# Design review of a minibinder against a Corallococcus FHA domain-containing protein

The target was an FHA domain-containing protein from Corallococcus.

Target sequence: MESRSSSVHTGSLPRESVRDVLQSLRPGVKACFEKAAARYPGPQKVTVAFTLQGQGTSGFIEDEEIIDSSIPDPWFQACFVEVLHSATFSAPSGGTVRITYPFVYQPNPDAGT

Starting binder sequence: MSREERRRELARIKRRTRLRLYYLLKELEKMMRKVKSEEEARKVLRWVRRLLRLILEAYLEDVAEV

All structures and binding outcomes described here were computed predictions, not measurements.

1. The first variant put histidine in place of binder Arg12, which grazed target Glu82, and tyrosine in place of Ile55, which rested against target Trp75. The predicted consequence was far worse binding than that of the starting design, the initial baseline. No reliable complex emerged, so contacts could not show which mutation was responsible.

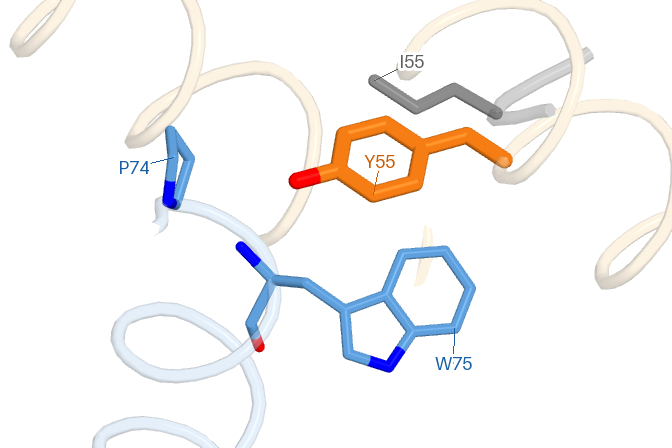
Tyrosine in place of binder Ile55 near target Pro74 and Trp75, with the old side chain gray, the new one orange and target residues blue. These views use one predicted model apiece and draw its polar contacts as dashes; the discussion ignores those that don't recur across predictions.

2. The binder received tyrosine in place of Leu19, glutamate in place of Arg20, tryptophan in place of Tyr23 and methionine in place of Leu51. On the target, Leu19 had touched Ala78 and Val81, Arg20 had touched Trp75 and Ala78, and Leu51 had met Pro74. Tyr23 had covered target Ile66, Pro74, Gln77 and Val81 and hydrogen-bonded to the Ile66 backbone. There was reason to expect much weaker binding. The binder had no dependable placement, perhaps because larger rings crowded a close-fitting surface, though no mutation was tested separately.

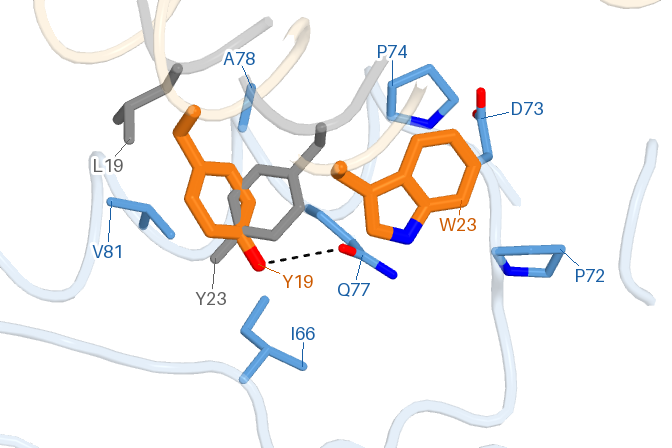
Tryptophan in place of binder Tyr23 and tyrosine in place of Leu19, near target Ile66, Pro74, Gln77, Ala78 and Val81.

3. Aspartate went in place of binder Tyr22, which had hydrogen-bonded to target Glu65. Once introduced, it left the predicted affinity severely compromised. The bound arrangement was uncertain, but a short acidic side chain would plausibly lose that bond and repel the glutamate.

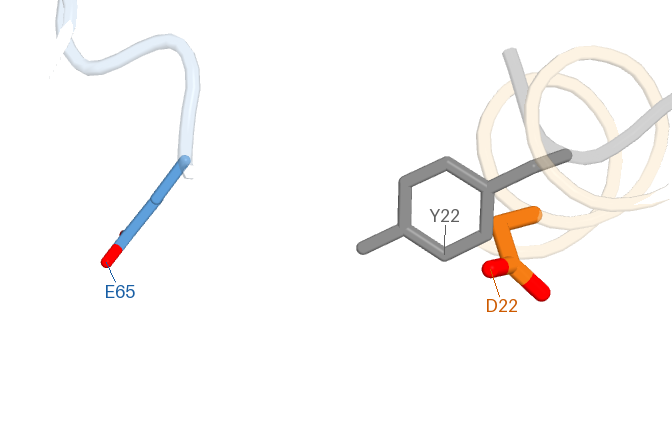
Aspartate in place of binder Tyr22, near target Glu65.

4. This variant had serine in place of Arg15, lysine in place of Tyr22, tyrosine in place of Leu24 and valine in place of Leu54. The old residues had contacted target His85, Glu65, Pro74 and Trp75, respectively. As modelled, binding worsened greatly. With four contact positions altered and no trustworthy complex, the cause remained open.

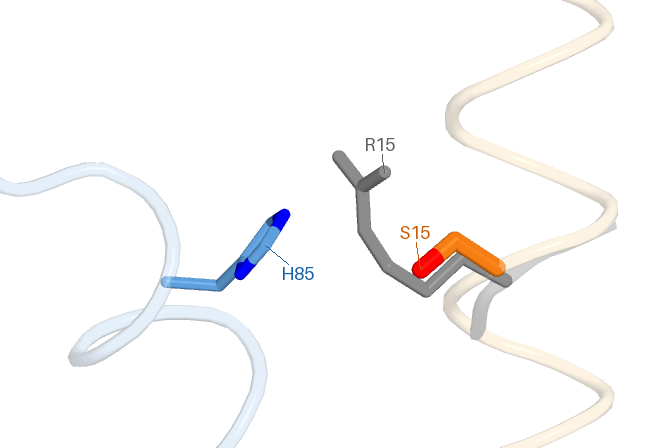
Serine in place of binder Arg15 near target His85, with the variant overlaid on the baseline's pose.

5. Tyrosine in place of binder Ile55, a neighbour of target Trp75, was tried alone. Binding was expected to be far weaker. No convincing complex formed, suggesting that the large, rigid ring fitted poorly beside the tryptophan. This mutation was enough to account for the first variant's result.

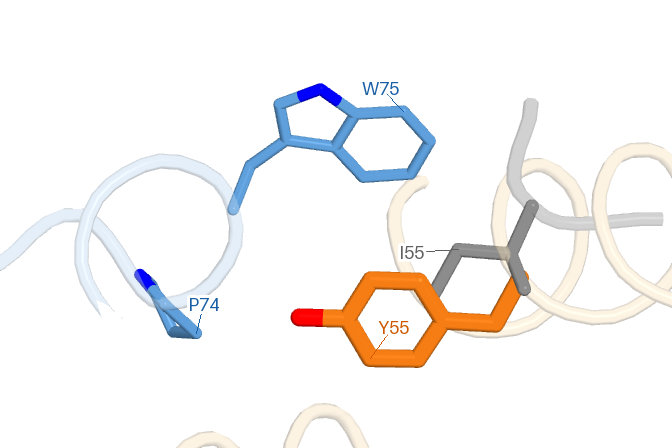
Tyrosine in place of binder Ile55, near target Pro74 and Trp75.

6. Methionine went in place of binder Glu27, which had lain against target Pro72 and Pro74. The mutation gave a much lower computed affinity. There were no dependable contacts to explain this, but the site may need a polar tip as well as a chain that can lie along the prolines.

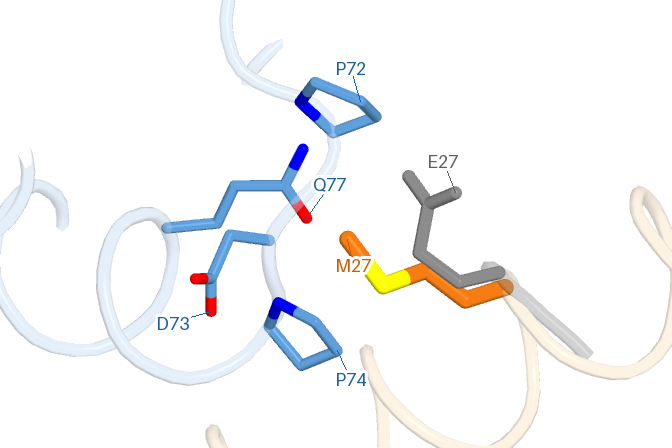
Methionine in place of binder Glu27, overlaid on the baseline's pose near target Pro72, Asp73, Pro74 and Gln77.

7. The binder took lysine in place of Tyr22, the partner of target Glu65, and histidine in place of Glu27, which had touched target Pro72 and Pro74. The consequence was a steep fall in predicted binding. The binder could not be placed with confidence. Variant 6 made the loss of Glu27 a reasonable suspect, without clearing the lysine.

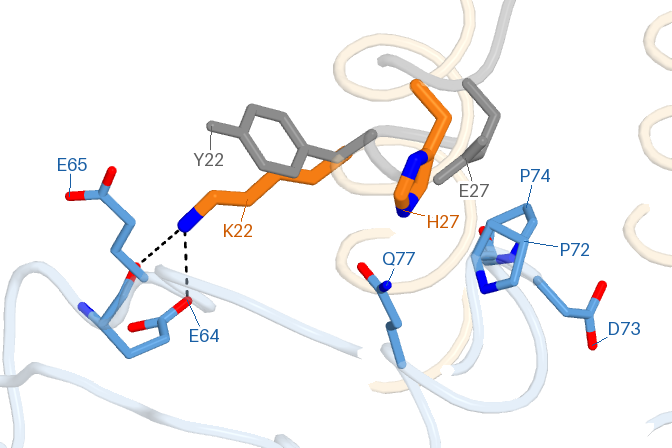
Histidine in place of binder Glu27 and lysine in place of Tyr22, near target Glu64, Glu65, Pro72, Pro74 and Gln77.

8. Histidine was put in place of binder Arg16, which had leaned on target Glu82 and formed a salt bridge with it. There were grounds to expect far weaker binding. No clear binding mode remained. Histidine is shorter and mostly uncharged at neutral pH, so it probably could not sustain the bridge.

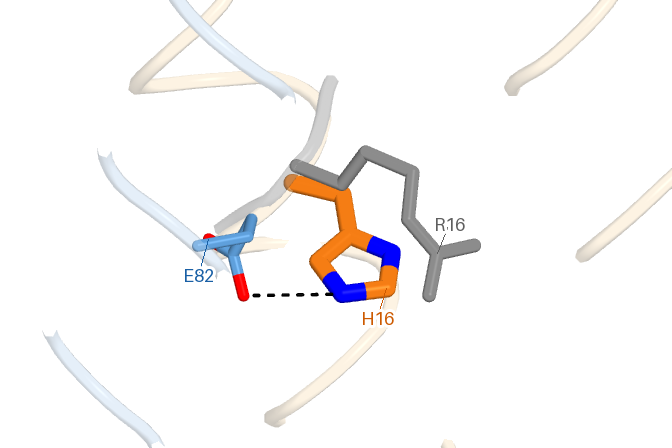
Histidine in place of binder Arg16, near target Glu82.

9. This variant combined lysine in place of Arg16, tryptophan in place of both Arg20 and Glu27, and phenylalanine in place of Ile55. Arg16 had paired with target Glu82, while the others had together covered target Pro72, Pro74, Trp75 and Ala78. These mutations sharply reduced the modelled affinity. No credible complex resulted. Three added aromatic side chains may have crowded the interface, although the individual effects were not separable.

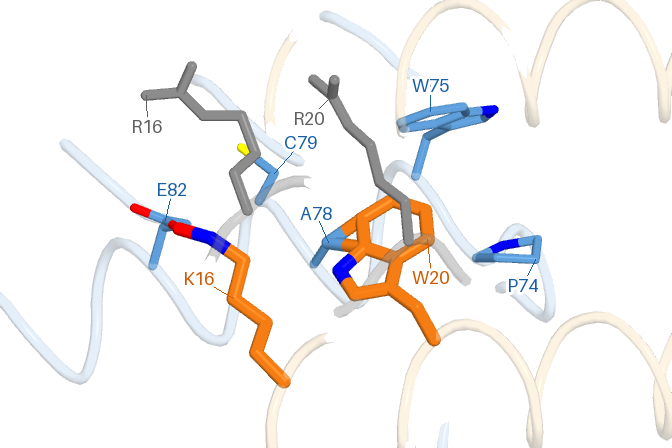
Tryptophan in place of binder Arg20 and lysine in place of Arg16, near target Trp75, Ala78 and Glu82.

10. Phenylalanine went in place of binder Arg15, which had rested on target His85 and hydrogen-bonded to it. Predicted binding improved, and this variant became the baseline. Phe15 lay against His85 without the hydrogen bond, suggesting that a flat, nonpolar ring suited the histidine better than a flexible cation. The gain came despite three losses elsewhere: binder Tyr23's bond to the target Ile66 backbone, Lys26's salt bridge to target Glu65 and Leu51's contact with target Pro74.

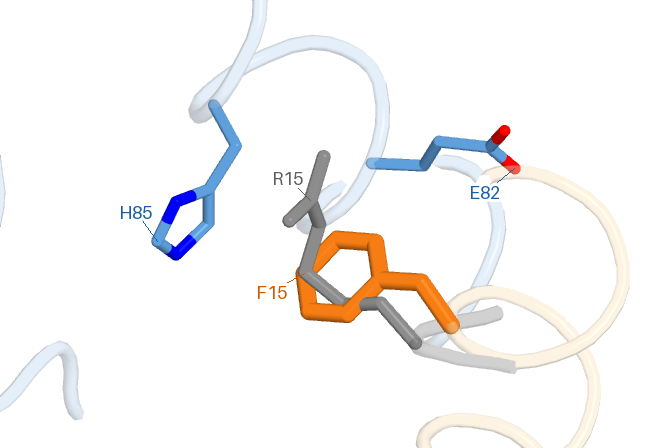
Phenylalanine in place of binder Arg15, near target Glu82 and His85.

11. The binder received glutamine in place of Arg12, which had brushed target Glu82, and glutamate in place of Leu54, which had sat against target Trp75. There was reason to expect stronger binding, and both mutations entered the baseline. Gln12 hydrogen-bonded to Glu82, Glu54 only skimmed Trp75, and binder Leu51 regained target Pro74. The new bond may have helped, as may reduced positive charge on an arginine-rich binder, but neither mutation was isolated.

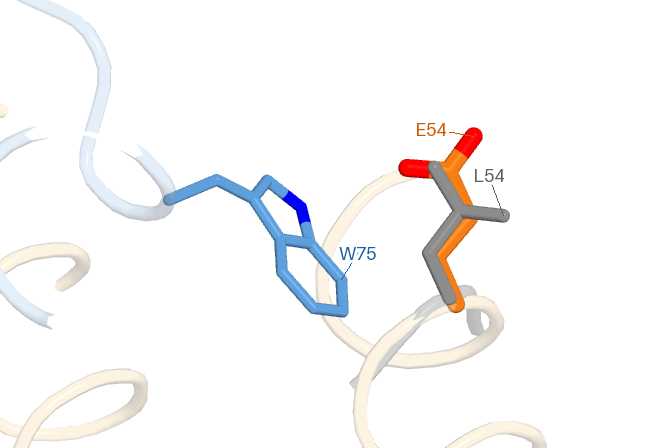
Glutamate in place of binder Leu54, near target Trp75.

12. Glutamate went in place of binder Arg3, which had no persistent target contact. The predicted affinity was roughly conserved, and the mutation was not kept. Glu3 likewise found no partner, probably lying too far away for its charge to matter. Binder Tyr23 lost a contact with target Ala78 at no evident cost.

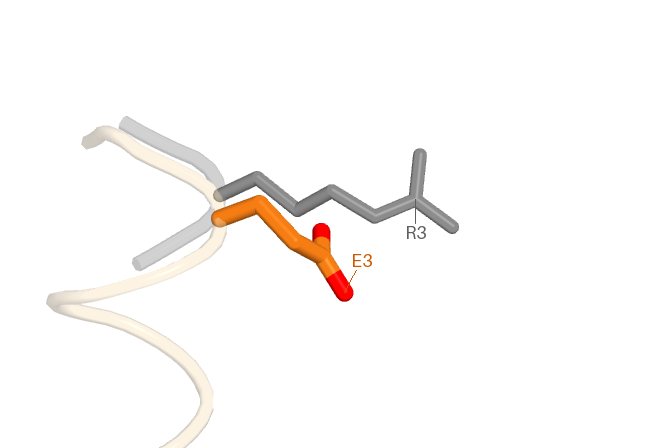
Glutamate in place of binder Arg3, with no target residue near enough to draw.

13. Glycine was put in place of binder Glu38, another residue without a lasting target contact. Modelled binding held about level, and the baseline stayed unchanged. Gly38 remained outside the interface, and binder Tyr23 again lost target Ala78. Glycine often destabilizes helices, but this position appeared to tolerate it.

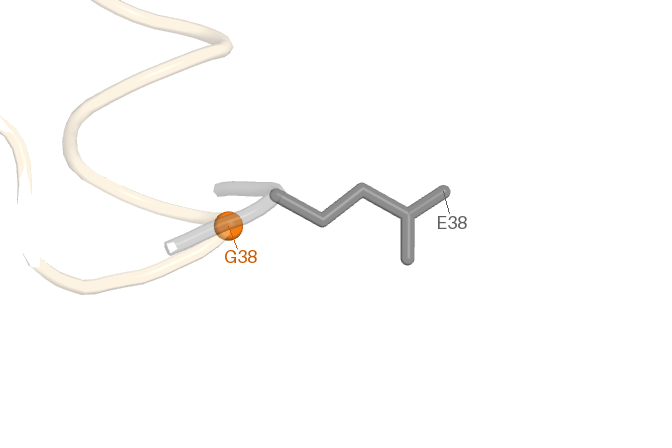
Glycine in place of binder Glu38, with no target residue near enough to draw.

14. This variant carried alanine in place of Gln12, lysine in place of Arg16, tryptophan in place of Leu24 and serine in place of Glu54. Gln12 and Arg16 had engaged target Glu82, Leu24 had touched target Pro74, and Glu54 had grazed target Trp75. Binding was expected to be much weaker. No reliable arrangement was found. Changing both polar partners of Glu82 and adding bulk beside Pro74 were each plausible causes.

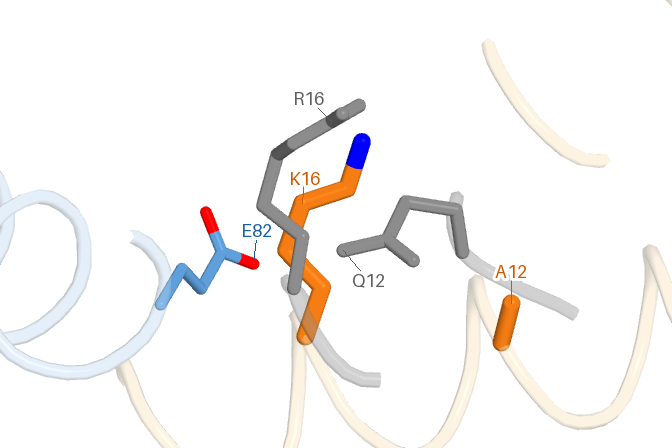
Lysine in place of binder Arg16 and alanine in place of Gln12, near target Glu82.

15. Arginine returned in place of binder Phe15, which by then lay against target Glu82 and His85. The reversal lowered the computed affinity, so phenylalanine stayed. Arg15 made no consistent target contact, and binder Tyr23 lost target Ala78. This supported the inference that a ring sat better against His85.

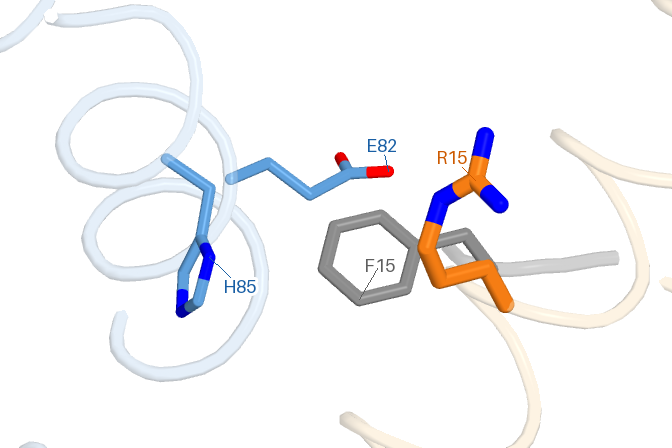
Arginine in place of binder Phe15, near target Glu82 and His85.

16. Methionine went in place of binder Ile55, which in this baseline scarcely reached target Trp75. The predicted consequence was better binding, and the mutation joined the baseline. Met55 settled against Trp75. Its long, unbranched chain could probably adapt to the tryptophan in a way that tyrosine's rigid ring could not.

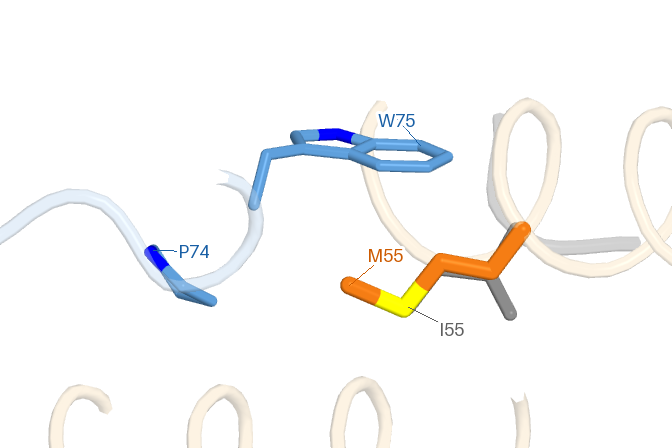
Methionine in place of binder Ile55, near target Pro74 and Trp75.

17. The binder took lysine in place of Tyr22, arginine in place of both Met31 and Glu40, and threonine in place of Leu51. Of these, only Leu51 had a steady contact in the baseline, with target Pro74. There was reason to expect stronger binding, and all four were carried forward. Lys22 formed a salt bridge with target Glu64, Arg31 hydrogen-bonded to the target Pro72 backbone, Thr51 brushed target Trp75, and Arg40 found no partner.

Elsewhere, binder Glu27 and Met55 gained contact with target Pro74, and Glu27 hydrogen-bonded to target Gln77. Binder Tyr23 lost target Ala78, and binder Arg50 no longer sat near the like-charged target Arg39. The added polar bonds offered a likely explanation, though no single mutation could be credited. Lysine at 22 had also appeared in variants 4 and 7, so its companions or the earlier baseline probably explained those results.

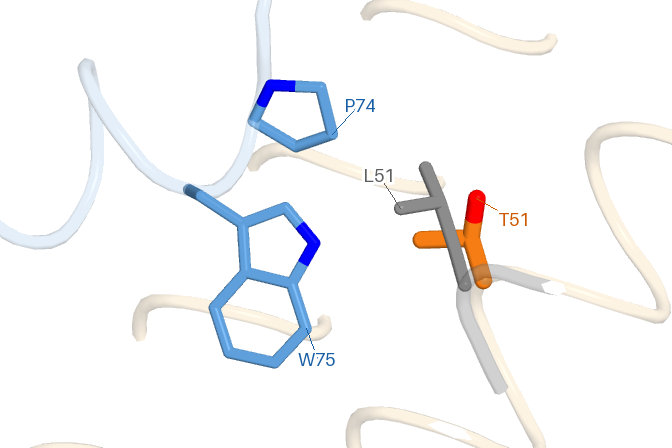
Threonine in place of binder Leu51, near target Pro74 and Trp75.

18. Lysine went in place of binder Arg20, which had lain across target Trp75 and Ala78, and arginine in place of Lys22, the partner of target Glu64. Together they severely compromised the predicted affinity, and neither was kept. No dependable complex remained to show why. Charge was unchanged, so side-chain shape or hydrogen-bond geometry probably mattered at one or both positions.

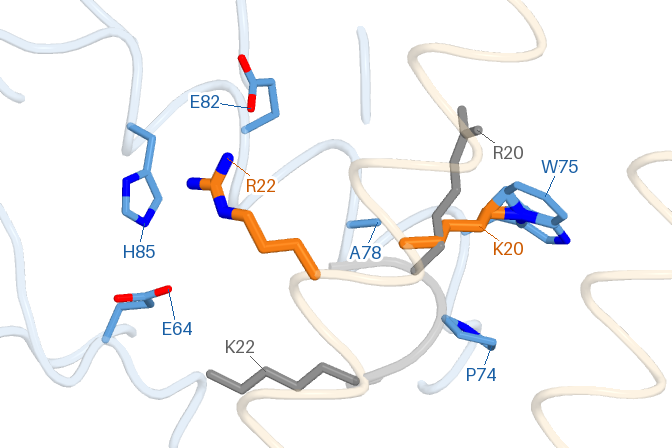
Lysine in place of binder Arg20 and arginine in place of Lys22, near target Glu64, Trp75 and Ala78.

The best design overall was variant 17, with a confidently modelled interface and far better predicted binding than the start. It carried the new residues Gln12, Phe15, Lys22, Arg31, Arg40, Thr51, Glu54 and Met55.

Final binder sequence: MSREERRRELAQIKFRTRLRLKYLLKELEKRMRKVKSEERARKVLRWVRRTLREMLEAYLEDVAEV

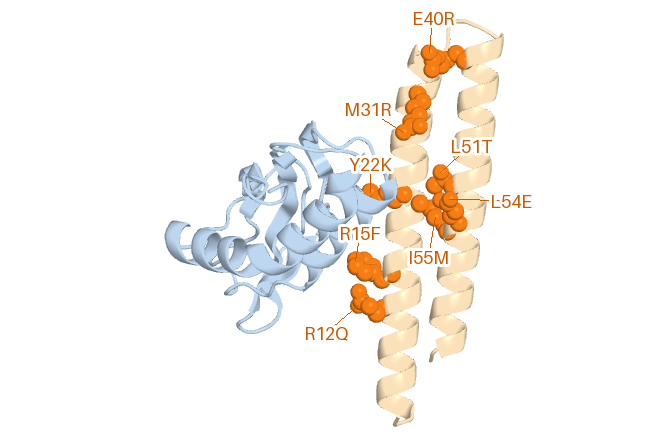
The final complex, with the target pale blue, the binder pale orange and side chains that differ from the start as orange spheres.

The predictions favored a binder that closely covered the target's nonpolar patch of Pro74, Trp75, Ala78 and Val81. Leu19, Arg20, Tyr23 and Leu24 did this from the binder's first helix, and Trp47, Glu54, Met55 and Ala58 from its second. The best-supported gains were an aromatic ring at binder position 15, against target His85, and a flexible nonpolar chain at 55, against target Trp75.

Around that patch, the predictions favored polar partners: binder Arg16 and Gln12 for target Glu82, Glu27 for target Gln77, Lys22 for target Glu64, and Arg31 for the target Pro72 backbone. Support for Gln12, Lys22 and Arg31 came only from combined mutations. Changes at binder positions 3 and 38 made little difference.

The predictions argued against histidine at binder position 16, aspartate at 22, methionine at 27 and tyrosine at 55, each tested alone. In combinations, they also disfavored bulkier aromatics at 19, 20, 23, 24 and 27, and the exchange of arginine and lysine between 20 and 22.